Designing an antibody Fv against PrtN

A loop lysine anchors this site on the pyocin activator protein PrtN from Pseudomonadota, and the starting Fv surrounds it with CDR-H3. All structures and binding effects described here are computed, not measured.

Target sequence: MVFPRYVNLEQARNVLAENGIELSHRQLKRAADLDAHGKRKLPFFVDPIDGRLKIDQHLLVDLYKSCQIDAQNNAHINAQSLKGTFDRKA

Starting Fv: VH: QVQLVQSGAEVKKPGASVKVSCKGSGYTFKFRWMHWVRQAPGQRLEWIGEISPLEGIAKYNQKFKGRVTLTVDISASTAYMELSSLRSEDTAVYYCARDLFVLFLNGLDIWGQGTLVTVSS VL: DVVMTQSPLSLPVTPGEPASISCRSSQSLVDSDGINLLNWYLQKPGQSPQLLIYGASIRDSGVPDRFSGSGSGTDFTLKISRVEAEDVGVYYCMQTKHFPSTFGQGTKVEIK

Structure prediction before any mutation:
């Protein structure tokens, strides 16, 4: 079992940059902020000790992999059924 | 192949409860928020609420006055919506829909097939 | 709640001709970065809704380029450059800037 390694916003930005995803500090902070429904796109949490946003580094990497897999599936379905219908994501 | 498959149609009497299931496949269930939306006959779509499987947090449209409960079973990749104290105006098709994962943007990118709930005396 | 108003509510079209659908919101949908949190959906007869446009103007993967979205703030438009038979159904706008998310009444597009 891999124990969680919690990283702050800047460390998270570096993790993403090492995987070719370049976000500014402002872009990452915005992705970590609460939306109108009280949810975060990236599952950061407020550290109860220092009050700063943290995320499990392994969770961040796993979430990125999940998005790549979903994009591949969507592209395959869309290519098969593009002509004549819009429903390509199932 | 990403899909959301919902439980079958239900017929209920006023005052009863209904629990609709939504099984997700072809993606990592715990990483995507799940929304619920309904459509009464001849009416516009209406947002009911959402739940984060990973965080276990649910948010509800106040219009339902605490009559709705959203839950998940991550091991079964299944979301549930329970609506209690049913009224005839709750007759609708109920949809689950997956949250679009695009940073800075929102949407409902994959929808279940819908579940007709009919409330009649 | 934010009120979303679509016009027209019924839009008969001839295949090959353009179509345009308006959506107006009772409050601004622009966020602090200038992004408009408005979506368009199509519900074909007998089917579930499907996402067409998000961020007011971004086509979802696999949506034909004859669909385009535009607008900012409170006024938004969906255009179909050349309507095809498979484009029939009810089109809904949805705002996600304000809680709770709300939909327009729908615009029924049908072949005349």
């Amino acid at each position: 079992m891999v124990f969680p390694r919690y990283v702050n916003l800047e460390q998270a930005r570096n993790v993403l940059a090492e995987n070719g995803i370049e976000l500014s500090h402002r872009q990452l902070k915005r992705a970590a902020d609460l939306d109108a429904h009280g949810k975060r796109k990236l599952p950061f949490f407020v550290d109860p000790i220092d009050g700063r946003l943290k995320i499990d580094q392994h969770l961040l990497v796993d979430l990125y992999k999940s998005c790549q897999i979903d994009a591949q599936n969507n592209a395959h379905i869309n290519a098969q059924s593009l002509k004549g219908t819009f429903d390509r994501k199932a | 192949q990403v899909q959301l498959v919902q439980s079958g149609a239900e017929v209920k009497k006023p005052g009863a409860s209904v629990k609709v299931s939504c099984k997700g496949s072809g993606y990592t269930f715990k990483f995507r928020w799940m929304h619920w939306v309904r459509q009464a006959p001849g009416q516009r779509l209406e947002w009911i609420g959402e739940i984060s499987p990973l965080e276990g947090i649910a948010k509800y449209n106040q219009k339902f006055k605490g009559r709705v409960t959203l839950t998940v079973d991550i091991s079964a990749s299944t979301a549930y919506m329970e609506l209690s104290s049913l009224r005839s105006e709750d007759t609708a098709v109920y949809y689950c829909a997956r949250d679009l994962f695009v940073l800075f943007l929102n949407g409902l990118d994959i929808w279940g097939q819908g579940t007709l709930v009919t409330v009649s005396s | 709640d934010v009120v979303m108003t679509q016009s027209p509510l019924s839009l008969p079209v001839t295949p090959g001709e353009p179509a345009s659908i308006s959506c107006r919101s009772s409050q601004s949908l622009v966020d602090s970065d200038g992004i408009n949190l408005l979506n368009w959906y199509l519900q074909k007869p007998g089917q579930s809704p499907q996402l067409l446009i998000y961020g007011a103007s971004i086509r979802d993967s696999g949506v034909p380029d004859r669909f385009s979205g535009s607008g900012s703030g409170t006024d938004f438009t969906l255009k179909i450059s050349r309507v095809e038979a498979e484009d029939v159904g009810v089109y809904y706008c949805m705002q996600t800037k304000h809680f709770p998310s709300t939909f327009g009444q729908g615009t029924k597009v049908e072949i005349k």

Binder residues are marked HC (heavy chain) or LC (light chain) and numbered sequentially along each chain. Unmarked residues, like that lysine, Lys41, are the target's.

1. HC V102N replaces a CDR-H3 valine that only grazes Lys41. Interaction with the target is predicted to be favoured, and the mutation is carried forward. The HC Asn102 backbone hydrogen-bonds to Lys41, while HC Asp99, HC Leu100 and HC Phe101 release that lysine. A backbone bond needs no particular side chain, so the benefit may lie in how the loop resettles.

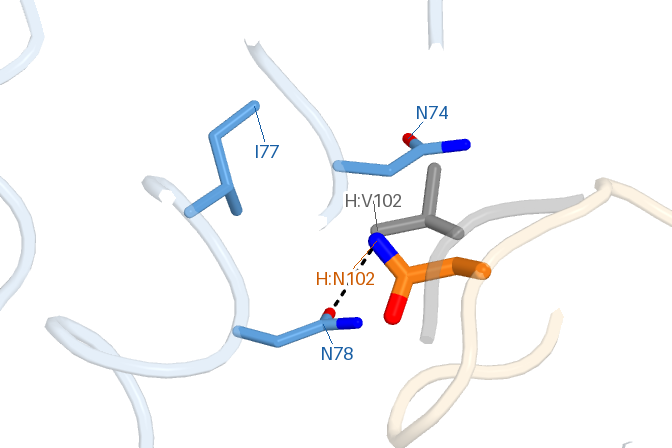
HC V102N near Asn74, Ile77 and Asn78, with the old binder laid onto the new pose, the old side chain gray, the new orange and the target's residues blue. Here and below, any dashes link polar atoms that lie close in one sampled model; the text follows the consensus of the predictions, so the two can differ.

2. HC F101Y and LC F99Y add hydroxyls to rings that rest, respectively, on helical Leu63 and Cys67 and on the loop residue His37. The variant is predicted to lose a great deal of affinity and is dropped. No reliable pose emerges. Burying an unpaired hydroxyl could be costly at either position.

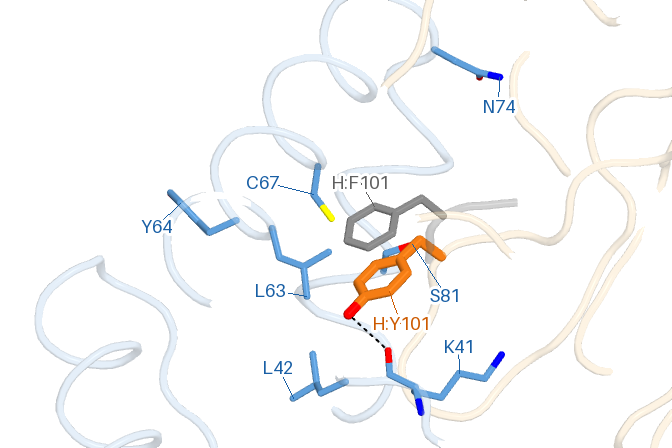
HC F101Y with Lys41, Leu42, Leu63, Tyr64 and Cys67.

3. HC K59H, HC F101L and LC D33E alter a lysine against Gly38, the ring on Leu63 and Cys67, and an aspartate salt-bridged to Arg26 and Arg30. With these in place, predicted binding falls, and none is kept. HC His59 hydrogen-bonds to the His37 backbone and meets Gly38 and Lys39, but HC Leu101 misses Leu63, and LC Glu33 bridges only to Arg26. The losses probably outweigh the gains.

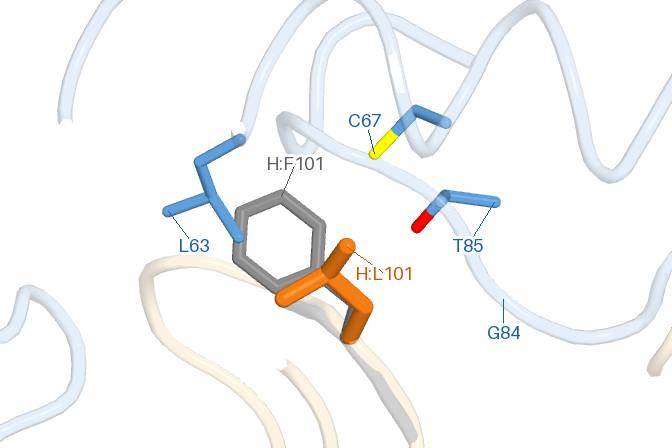
HC F101L with Leu63 and Cys67, the old binder laid onto the new pose.

4. LC K97L and LC S101D change a CDR-L3 lysine that brushes Ala36 and a serine hydrogen-bonded to His37. One would expect this variant to bind about as tightly as the best design so far, and it is not adopted. The new side chains make the same contacts, which may explain the tie, although the pose moves and HC Glu50 stops packing against His37.

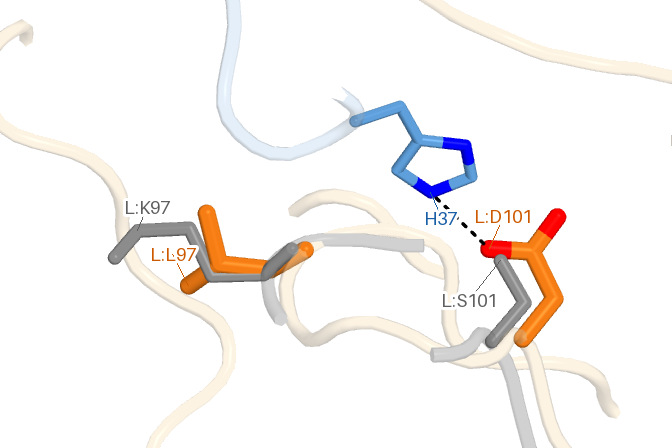
LC S101D and LC K97L with His37.

5. HC D99G removes a salt bridge to Lys39, and HC F104Y alters a residue that lies against Gln27 and Arg30, bonding to the latter through its backbone. Grafting them onto the best design so far greatly loosens its predicted grip, so both are discarded. The pose is too uncertain to read. Lost charge, a floppier loop or the added hydroxyl could each be responsible.

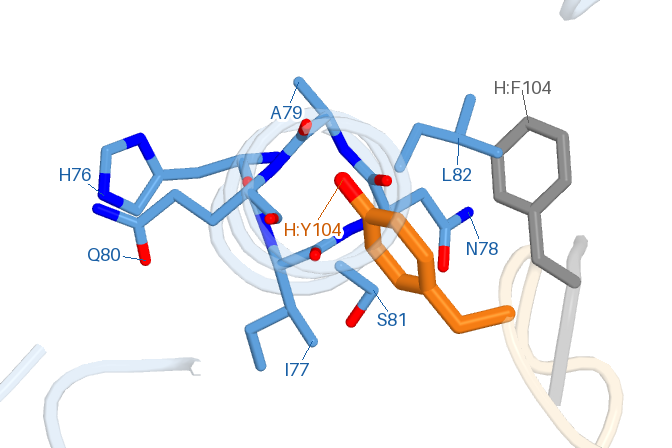
HC F104Y with His76 through Leu82, the variant laid onto the earlier design's pose.

6. HC W33Y shrinks the ring lying against Lys39, and LC D31W replaces an aspartate paired with Arg30. Interaction is predicted to be disfavoured, and neither is retained. There is no dependable pose, but tryptophan cannot make the salt bridge, and tyrosine may cover the lysine less well.

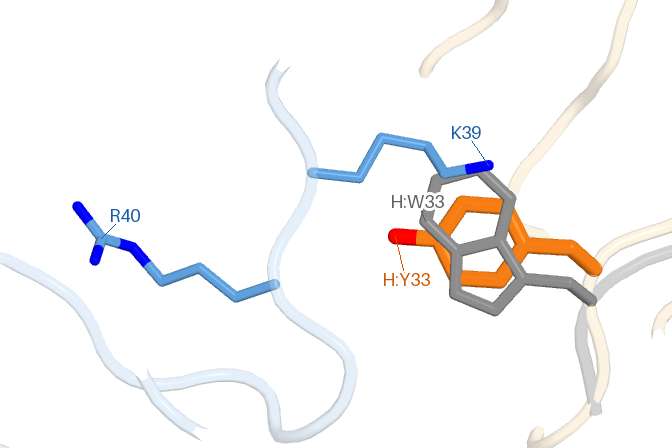
HC W33Y with Lys39 and Arg40.

7. LC F99I swaps the ring against His37 for a branched aliphatic side chain. The variant loses predicted affinity and is set aside. LC Ile99 still touches His37 in a shifted pose, which suggests that a flat phenyl face fits the imidazole better.

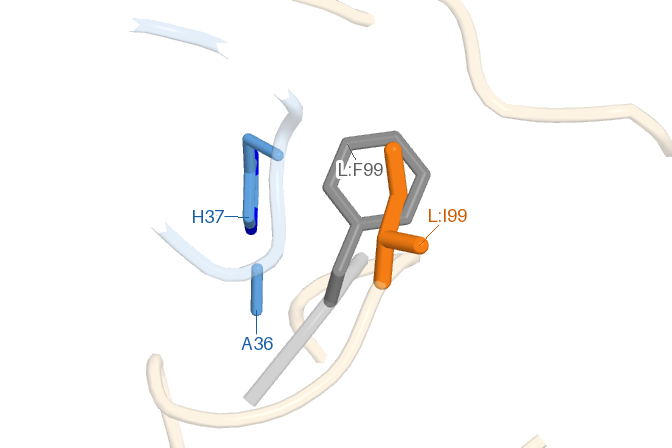
LC F99I with Ala36 and His37.

8. HC E55Y, HC N106D and LC K97L replace a glutamate skimming Pro43, an asparagine hydrogen-bonded to Lys41, and the lysine brushing Ala36. With these in place, computed binding falls, and the variant is dropped. HC Tyr55 covers Pro43 and bonds to the Leu42 backbone, while LC Leu97 stays peripheral. HC Asp106 pairs with Lys41 but sits near Asp35, and HC Asn102 loses its bond to Lys41. Repulsion between the carboxylates may contribute to the decline.

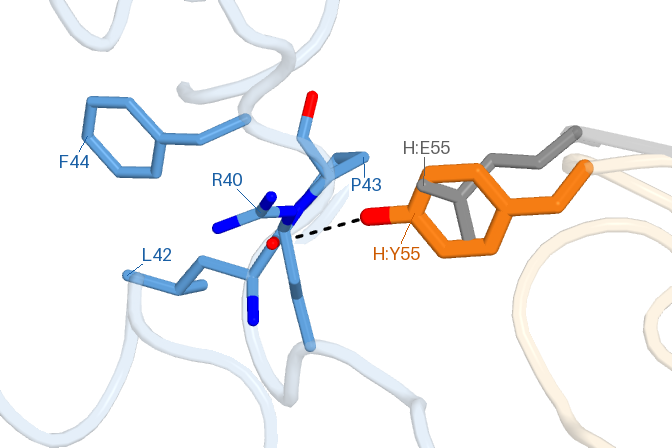
HC E55Y with Arg40, Leu42, Pro43 and Phe44.

9. HC L103F enlarges a leucine nestled among Leu23, Ala31, Leu42 and Tyr64, and LC R59N changes an arginine with no lasting target contact. One would expect weaker binding than from the best design so far, which stands. HC Phe103 trades Leu23 for Lys41 and Leu63, while LC Asn59 stays unengaged. HC Asp99 and HC Leu100 return to Lys41, so the ring may be displacing the loop, though its effect is not isolated.

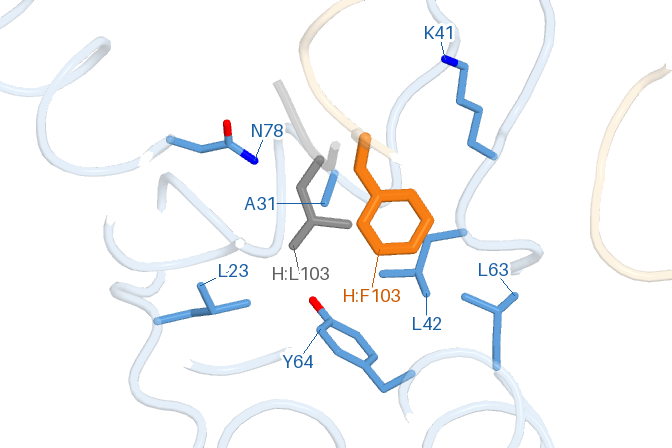
HC L103F with Leu23, Ala31, Lys41, Leu42, Leu63 and Tyr64.

10. HC F101L, by itself, removes the ring from Leu63 and Cys67. Grafting it on sharply loosens the modelled grip, so phenylalanine stays. No trustworthy pose results, but leucine probably fills this patch poorly. The contacts do not explain why the penalty is milder in variant 3.

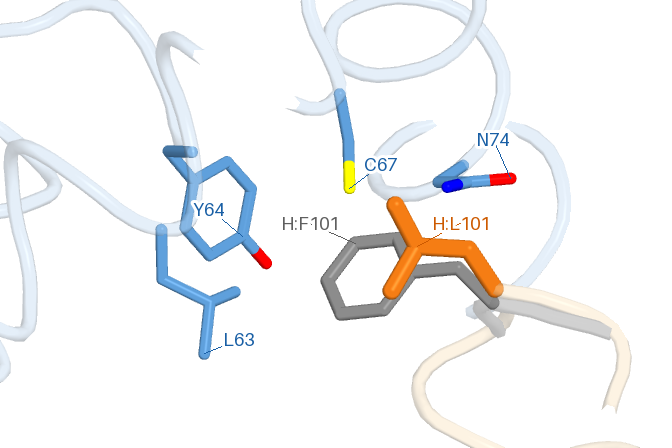
HC F101L with Leu63, Tyr64, Cys67 and Asn74, the variant laid onto the earlier design's pose.

11. HC F31Y modifies a CDR-H1 ring lying along Leu59, Asp62, Leu63 and Ser66, while LC K97L replaces the lysine at the edge of Ala36. Interaction is predicted to be favoured, and both are carried forward. HC Tyr31 keeps its packing and adds a hydrogen bond to Asp62, although HC Glu50 no longer presses on His37. That bond is the likelier cause, since LC Leu97 still hardly reaches Ala36, but neither mutation is tested alone.

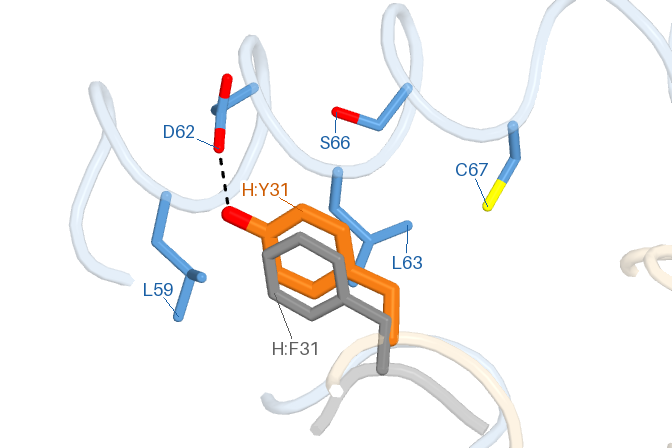
HC F31Y with Leu59, Asp62, Leu63, Ser66 and Cys67.

12. HC F101I puts a beta-branched side chain where the ring meets Leu63 and Cys67. The variant is predicted to lose affinity and is not kept. HC Ile101 reaches only Cys67, suggesting that it takes the ring to span the patch.

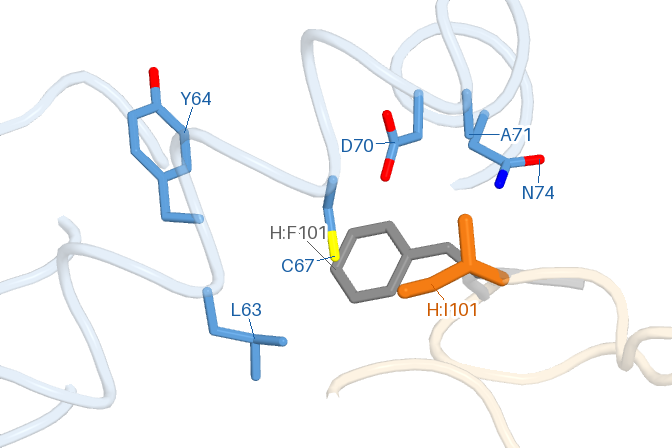
HC F101I with Leu63, Tyr64, Cys67 and Asp70.

13. HC D99N neutralises the aspartate paired with Lys39, and LC T96I replaces a threonine glancing off His37. With these in place, predicted binding falls, and both are dropped. HC Asn99 merely brushes Lys39, and LC Ile96 makes no persistent contact. The missing salt bridge is a plausible cause, consistent with variant 5.

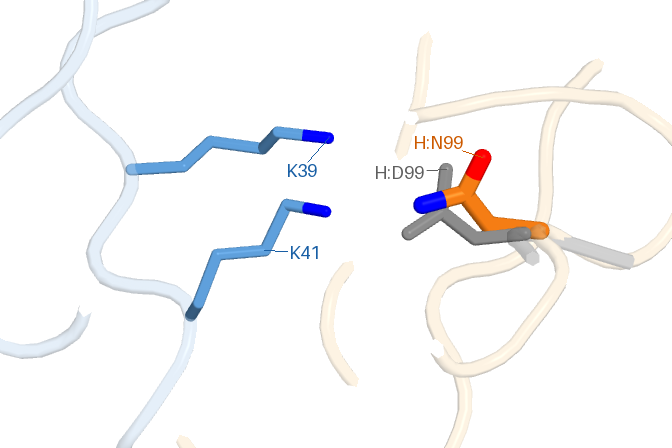
HC D99N with Lys39 and Lys41.

14. HC N102V reverts the asparagine whose backbone bonds to Lys41, and LC S101D replaces the serine bonded to His37. One would expect far weaker binding than from the best design so far, so neither is adopted. These hydrogen bonds survive, but HC Asp99 and HC Leu100 return to Lys41, HC Glu50 repacks against His37, and HC Leu103 loses Leu23. Since LC S101D is tolerated in variant 4, the likelier explanation is that valine seats CDR-H3 less well.

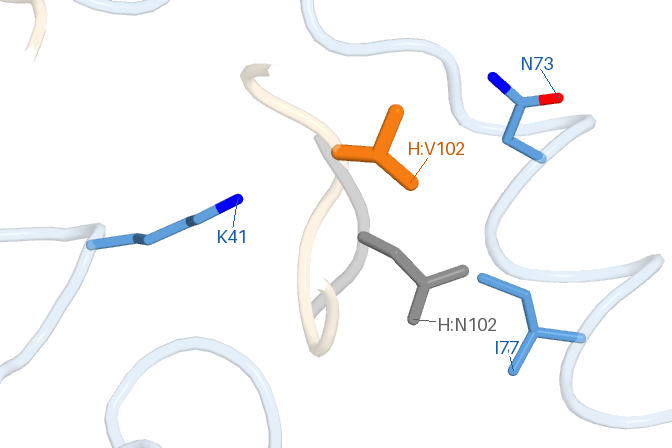
HC N102V with Lys41, Asn73 and Ile77.

15. HC E50S shortens a glutamate that hydrogen-bonds to His37 and pairs with Lys39, while HC I110H and LC V30Q change residues with no stable target contact. Grafting them on improves the predicted grip, and all are kept. HC His110 lies against Asn74 and hydrogen-bonds to it, whereas HC Ser50 and LC Gln30 are unengaged. As the pose adjusts, LC Phe99 reaches Ala36 and the LC Ser101 backbone bonds to His37. The new helix contact or extra room around His37 could account for the gain.

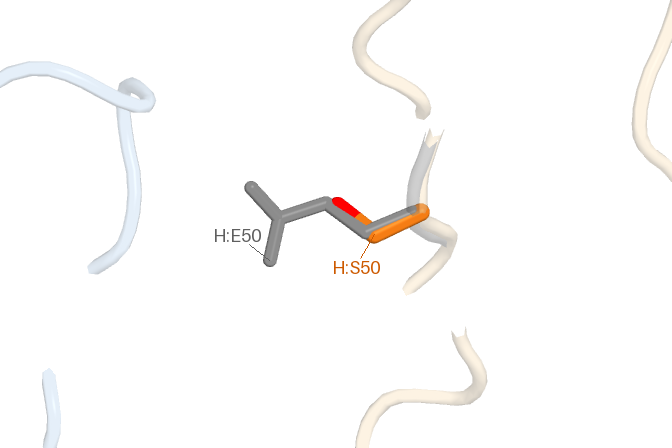
HC E50S, the old binder laid onto the new pose, with no target residue close enough to draw.

The best design overall is variant 15, carrying HC F31Y, HC E50S, HC V102N, HC I110H, LC V30Q and LC K97L. It is predicted to bind far better than the starting Fv, with moderate confidence in the modelled interface.

Final Fv: VH: QVQLVQSGAEVKKPGASVKVSCKGSGYTFKYRWMHWVRQAPGQRLEWIGSISPLEGIAKYNQKFKGRVTLTVDISASTAYMELSSLRSEDTAVYYCARDLFNLFLNGLDHWGQGTLVTVSS VL: DVVMTQSPLSLPVTPGEPASISCRSSQSLQDSDGINLLNWYLQKPGQSPQLLIYGASIRDSGVPDRFSGSGSGTDFTLKISRVEAEDVGVYYCMQTLHFPSTFGQGTKVEIK

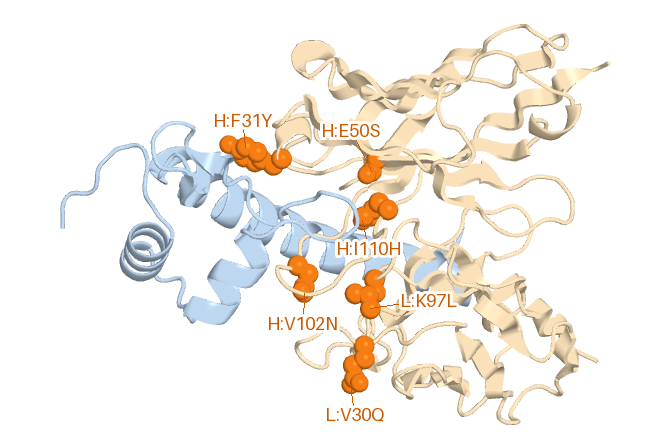
The final complex, with the target pale blue, the binder pale orange and side chains that differ from the start as orange spheres.

The predictions favour a binder that fits PrtN's hydrophobic patches closely, with HC Phe101 across Leu63, Tyr64 and Cys67, and HC Leu103 reaching Leu23. Nearby they favour rings that can also hydrogen-bond, HC Tyr31 at Asp62 and HC His110 at Asn74, though each arrives with other mutations. Lys41 appears best served by neutral partners: HC Asn106 and the backbones of HC Asn102 and HC Leu105. Carboxylates suit the other basic residues, with HC Asp99 joining HC Trp33 at Lys39, and LC Asp31 and LC Asp33 facing the Arg26 and Arg30 patch. His37 takes LC Phe99 and a small hydrogen-bonding partner such as LC Ser101.

The clearest things to avoid are aliphatic replacements for HC Phe101 or LC Phe99. On the less direct evidence of combined mutations, the predictions also disfavour adding hydroxyls to that pair, enlarging HC Leu103, reverting HC Asn102 to valine, replacing the salt-bridging aspartates, and placing a negative charge beside Asp35.